Scientist: What is the starting design, and how does it sit on the target?

The target is an HPt domain-containing protein from Planctomycetaceae: MISTQNLEPVRSEYADDEDFAELLEMFAEEIPDRRQRLEAAFADQNIEEVKTLAHQLKGAGGGYGYPDLTVVAARLESACKELDSAAMQTHYEALHAYLARITH

The starting design is a 90-residue minibinder: HRRRRKQEAIAKVLELLLRLIEKLKGDEEIRSFLMRLYEALEKGKISPELALKILRNFFRFYKEDDEEDPEIEEIFREVFRVLEEVIRNQ

Predicted starting complex, target first:
């Protein structure tokens, strides 16, 4: 399998707005911790915590200019609300992989 | 005079952002984002144009949430009105 850890980093819609660079850096520095918490919650089958983390990332996508983050996070949040186990697995994997592409 | 009106308008935006932060205190992610934006605007680190762009995009996302609060929507719209006046009068 070709390594996915070398997928192109995702650029924020605000990546070229120098005045916003500090806020973008703060967000990107938080991503590894959020990714780890999502992973732990999913492994524990803690659906409520997975839903909470997805909801927060949906909001963060809107704020920090990552619209695809919002889309993927919203899909996971919806799957959690519906208790759709297959959808939760699919969208968790997508969100978890997406987060690795937001780098500082 | 123009400078003072701009400063008064920015102060109004900051006041409105604090109201949003208070009403959204149960949503830690959104609150944290708005606090960071508040500080950047207060310190002049971001322009009114950029602040308006960011907040409009954020509001579009917020409106898609199932549990919108009409009071919060009204505060966003007032923020837009004040920022638009600042930009228009430059």

Colleague: It binds mainly through its second and third helices in the model. From helix 2, E29 pairs with target R34, F33 lies on target G63 and Y64, and R36 reaches target E30. Helix 3 runs past target Y14 and F20 to G62. All structures and outcomes here are computed, not measured.

Scientist: Does E29A+L37A+F61Y make it a worse binder?

Colleague: Yes, it is predicted to bind far worse, with no reliable pose. Alanine cannot keep E29's salt bridge to target R34. Binder L37 only grazed target L23, while F61 rested on target G62 and T70. The three effects cannot be separated here.

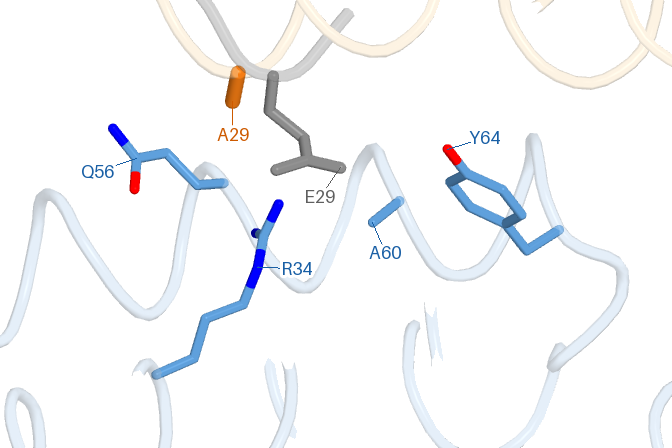
E29A near target R34, Q56, A60 and Y64, with the old side chain gray, the new one orange and target residues blue. Throughout, dashed lines are the polar contacts of just the one model drawn; the description keeps to bonds found in a majority of the models.

Scientist: Is K45N+F58H+F61Y stronger or weaker than the working design?

Colleague: Much weaker, in the prediction. N45 loses the salt bridge to target E22, and the more polar H58 only brushes target G62 and G63, which phenylalanine covered. Y61 still lies against target G62. Either loss could contribute.

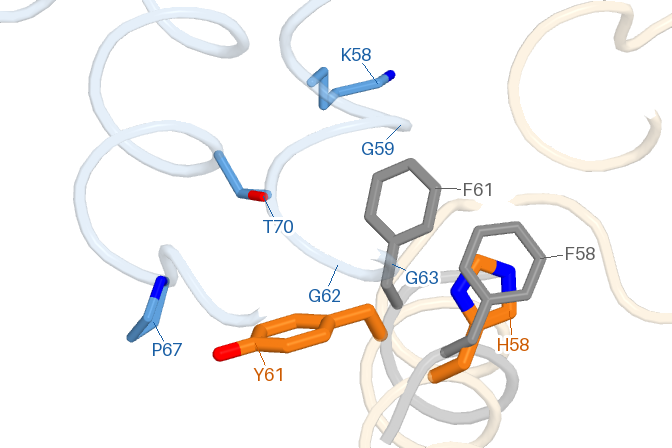
F61Y and F58H beside target K58, G59, G62, G63, P67 and T70.

Scientist: What does E29R+F33Y+K53R do to binding?

Colleague: Predicted binding falls sharply, and the placement becomes uncertain. R29 would bring a positive charge toward target R34, and Y33 adds a hydroxyl where the ring fitted against target G63 and Y64. R53 keeps the charge that paired with target D17, so it seems the mildest change.

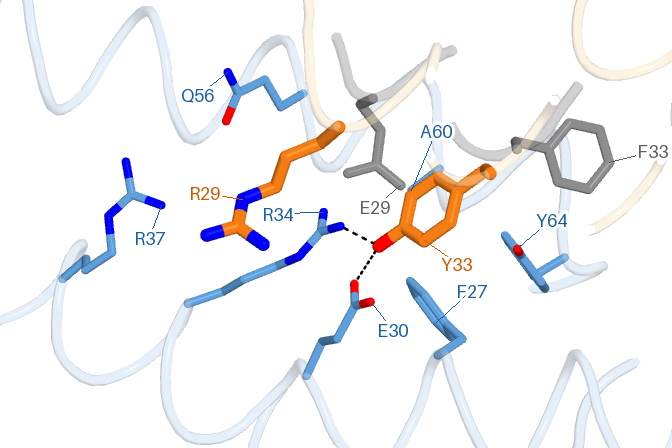
E29R and F33Y among target E30, R34, Q56, A60 and Y64.

Scientist: Is binding worse after D27Y+I46A+F61L?

Colleague: Yes, far worse in the model, which finds no convincing arrangement. The original residues supplied a hydrogen bond to target H55, packing on target D19 and a ring over target G62. All three contacts are disturbed together, so none takes the blame alone.

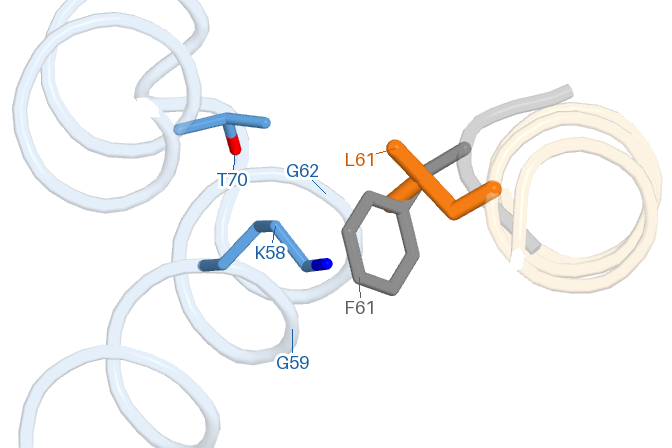
F61L next to target K58, G59, G62 and T70.

Scientist: Would you call E29D+F33M+F58A stronger or weaker?

Colleague: Far weaker by prediction, without a dependable pose. D29 keeps its charge but has less reach toward target R34. The other changes remove two rings from around target G63. Glycine has no side chain, so it leaves a flat surface that rings can cover well.

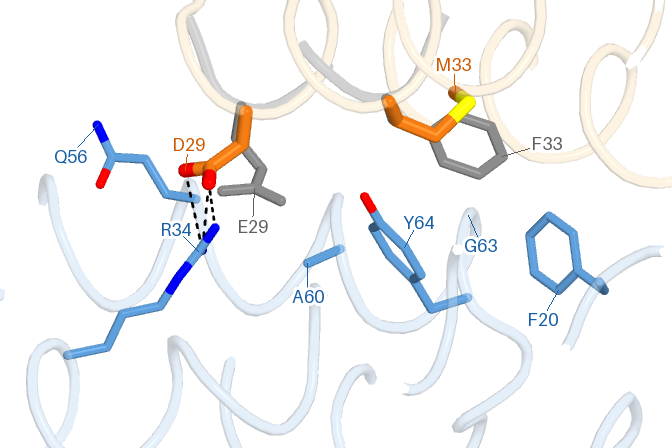
E29D and F33M near target R34, Q56, A60, G63 and Y64.

Scientist: How does D27N alone affect binding?

Colleague: Predicted strength is essentially unaffected. The neutral amide gives up the hydrogen bond to target H55 and settles against target Q56. Binder E28 gains salt bridges to target R34 and R37, but binder E29 nears the like-charged target E30. These shifts may cancel.

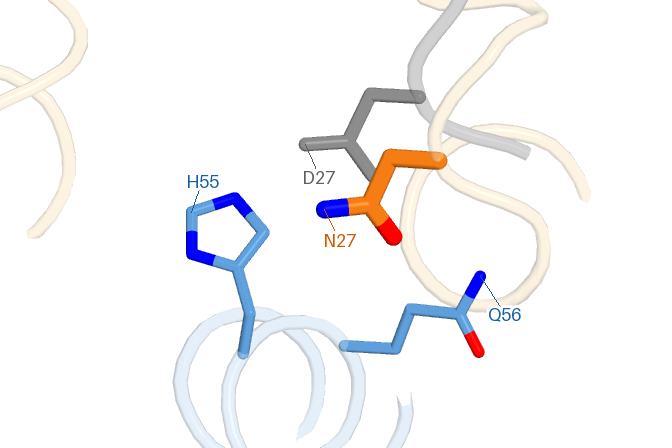
D27N beside target H55 and Q56.

Scientist: Does F33S leave a worse binder?

Colleague: Yes, the prediction is far worse, and no pose is trustworthy. A small, polar serine cannot cover target G63 and Y64 as phenylalanine does. Since this is the only change, it singles out F33 as a likely anchor.

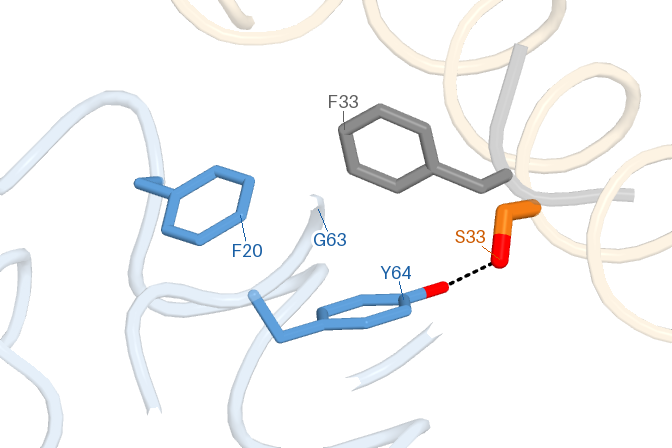
F33S facing target F20, G63 and Y64.

Scientist: Is I54V the stronger or the weaker binder?

Colleague: Much stronger, as predicted, and it becomes the working design. Valine is one carbon smaller but still touches target Y14 and F20, and binder L50 now reaches F20 too. Perhaps the smaller side chain lets helix 3 seat more snugly, though the contacts alone hardly explain so large a gain.

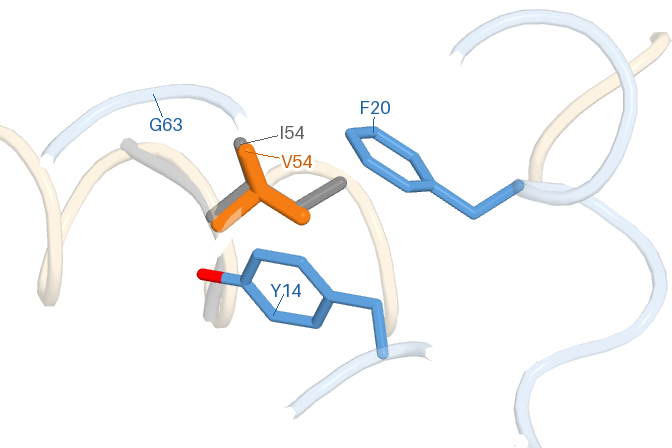
I54V against target Y14, F20 and G63.

Scientist: What is the effect of adding I46L+E67K?

Colleague: Predicted binding increases, and both changes carry forward. I46 skimmed target D19, and leucine, branched differently, also skims target F20. Binder position 67 makes no lasting contact with either charge. Lysine might suit the target's overall negative charge, but the cause remains unclear.

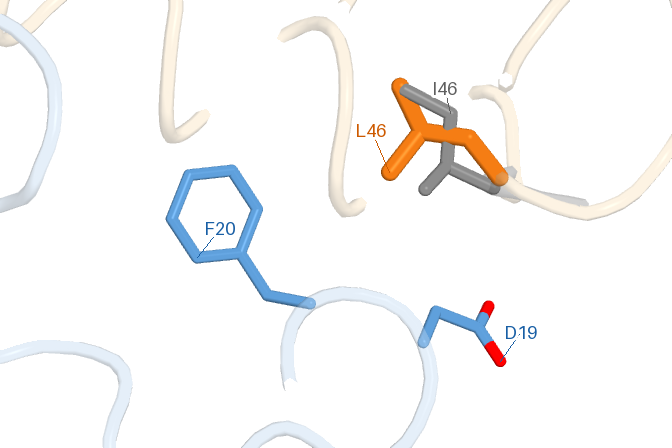
I46L near target D19 and F20.

Scientist: Is E29M+D66S worse than the working design?

Colleague: No, it is expected to bind about the same, and is not kept. M29 trades the salt bridge for broader packing on target F27, R34, Q56, L57 and A60. Binder I30 and L37 gain contacts, while binder F58 leaves target G62. Position 66 has no stable partner before or after. Hydrophobic packing apparently can stand in for the charge pair.

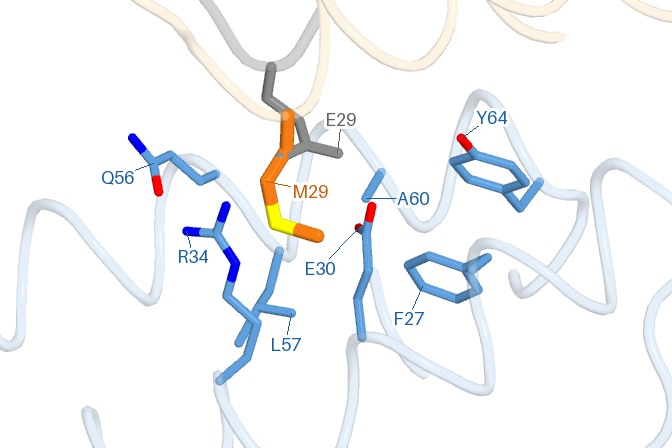
E29M among target F27, R34, Q56, L57 and A60.

Scientist: Which describes D27E+F33D+S47R, stronger or weaker?

Colleague: Far weaker in the prediction, with no settled pose. D33 puts a charge where a ring covered target G63 and Y64, a plausible problem given F33S. The other changes might also disturb D27's hydrogen bond to target H55 and the one from S47's backbone to target D19.

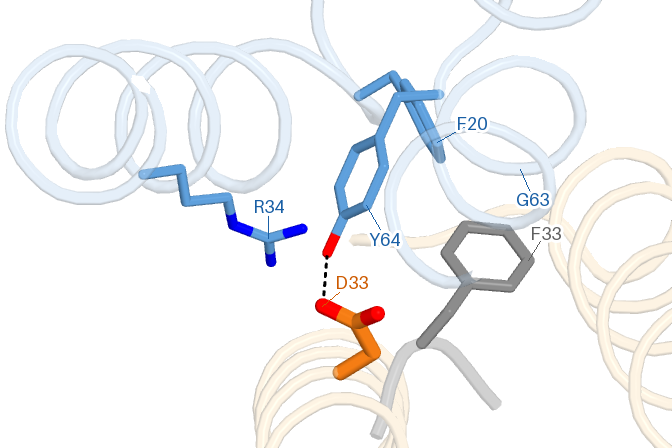
F33D near target F20, R34, G63 and Y64.

Scientist: What happens to binding with F33L+S47N+N57T?

Colleague: Computed binding drops steeply, leaving the pose in doubt. Leucine is hydrophobic but lacks F33's flat face. T57 may be too short for N57's hydrogen bond to target Y14, and N47 alters the loop at target D19. Leucine's own share is unknown.

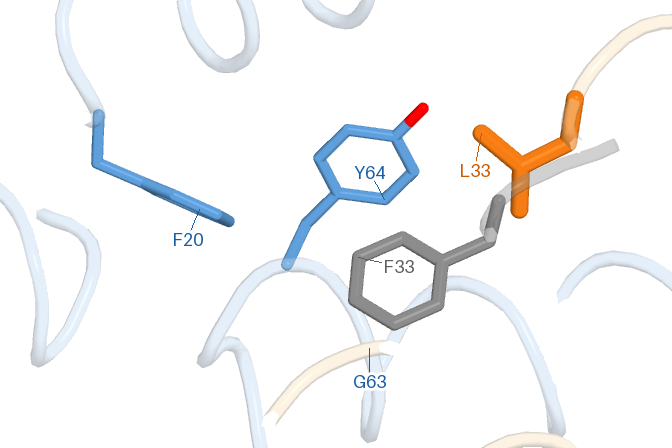
F33L beside target F20, G63 and Y64.

Scientist: Does K45M+L46D+F61V bind worse?

Colleague: Yes, far worse by prediction. M45 loses the pairing with target E22, although binder K43 takes it up, and D46 sets an acid near target D19. F61 spanned target K58, G59, G62 and T70, whereas valine reaches only G59. Hydrogen bonds from binder D27 and S47 also disappear, suggesting a wider shift.

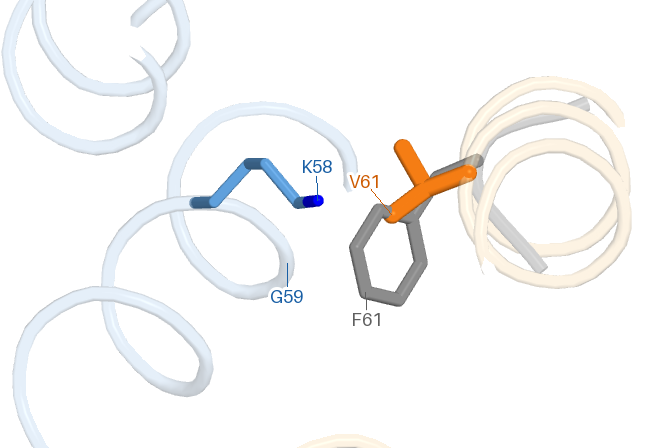
F61V near target K58 and G59, with the old binder laid onto the new pose.

Scientist: Is D27N+E29M+D66S stronger or weaker?

Colleague: Stronger in the model, and this becomes the working design. N27 hydrogen-bonds to the backbone of target H55 and leans on target Q56. M29 packs broadly as before, S66 stays uninvolved, and binder D65 now meets target K58. D27N was neutral on the starting design, and the other pair was neutral on this one, so the benefit seems to depend on combining them.

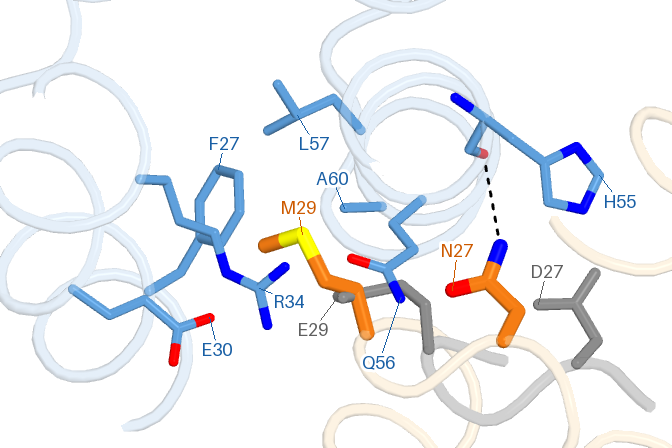
E29M and D27N beside target F27, R34, H55, Q56, L57 and A60.

Scientist: What impact does R36Q+K53L+F61K have?

Colleague: Predicted strength decreases greatly. Q36 still packs on target L23 and M26 and hydrogen-bonds to target Y64, but loses the salt bridge to target E30. L53 likewise keeps target Y14 but loses D17. K61 retains only target G62, and binder N27 loses its hydrogen bond. The missing charge pairs and ring could all matter.

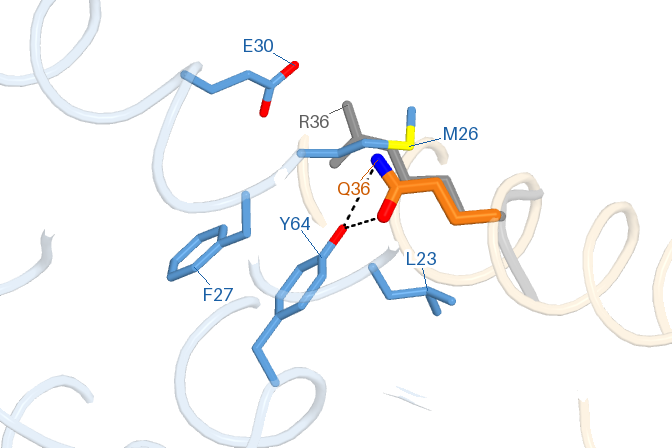
R36Q among target L23, M26, F27, E30 and Y64.

Scientist: Is F61Y by itself any worse?

Colleague: No, predicted binding is about the same, so F61 stays. Tyrosine covers the same target K58, G59, G62 and T70. That suggests the large losses in earlier variants containing F61Y came mainly from its companions.

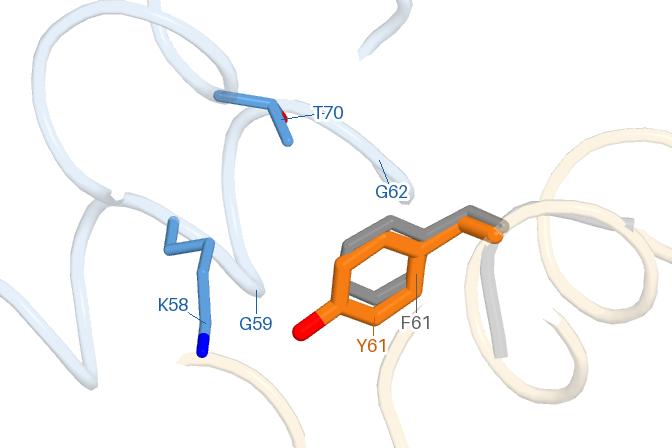
F61Y over target K58, G59, G62 and T70.

Scientist: Is N27V+R36F a stronger binder or a weaker one?

Colleague: A far weaker one, computationally, with no credible placement. Valine's side chain cannot hydrogen-bond to the backbone of target H55. Phenylalanine might pack on target L23 and M26, but cannot replace arginine's polar links to target E30 and Y64. Either change could be responsible.

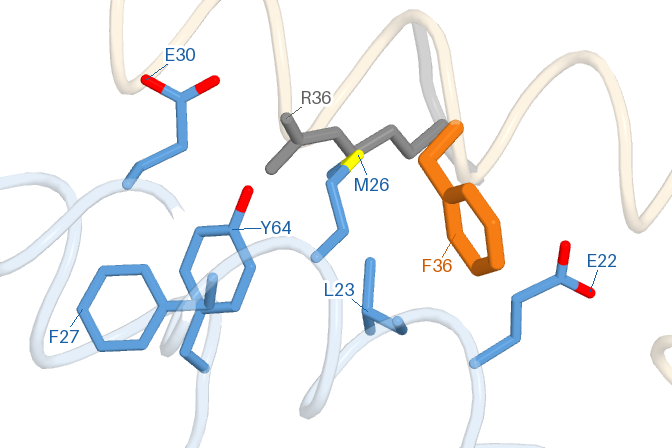
R36F near target L23, M26, E30 and Y64.

Scientist: How does F61Y+K67D affect binding?

Colleague: It is predicted to be about unchanged, and the working design stays. Y61 keeps the ring's contacts and adds a hydrogen bond to the backbone of target G59, while binder D65 approaches the like-charged target E77. Position 67 still has no steady partner, and its charge seems to matter little here.

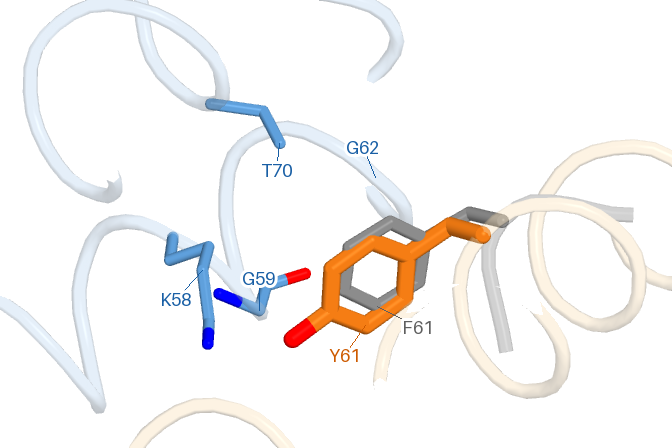
F61Y alongside target K58, G59, G62 and T70.

Scientist: Which design is best overall?

Colleague: The one carrying D27N+E29M+I46L+I54V+D66S+E67K. It is predicted to bind far better than the start, with a confidently modelled interface.

Its sequence is: HRRRRKQEAIAKVLELLLRLIEKLKGNEMIRSFLMRLYEALEKGKLSPELALKVLRNFFRFYKEDSKEDPEIEEIFREVFRVLEEVIRNQ

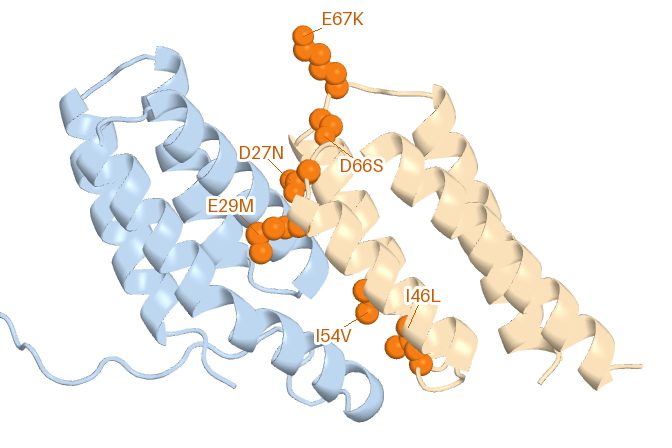
The whole final complex, with the target pale blue, the binder pale orange and side chains that differ from the start as orange spheres.

Scientist: So what does this target want from a binder?

Colleague: The predictions favor rings over its glycine-rich surface: binder F33 on target G63 and Y64, and phenylalanine or tyrosine at binder 61 over target G59 and G62. Against target Y14 and F20, they prefer valine to isoleucine at binder 54, with L50 alongside. Methionine at binder 29 suits the patch around target F27 and A60, together with N27 at target H55.

The best design also keeps polar links from binder R36 to target E30 and Y64, K53 to target D17, N57 to target Y14, and S47's backbone to target D19. Binder E28 and D65 pair with target R34 and K58.

The clearest thing to avoid is a small polar residue at binder 33. Losing the ring at 61, removing the positive charges at 36 and 53, or placing an acid at 46 also looks risky, though those changes appear only in combinations.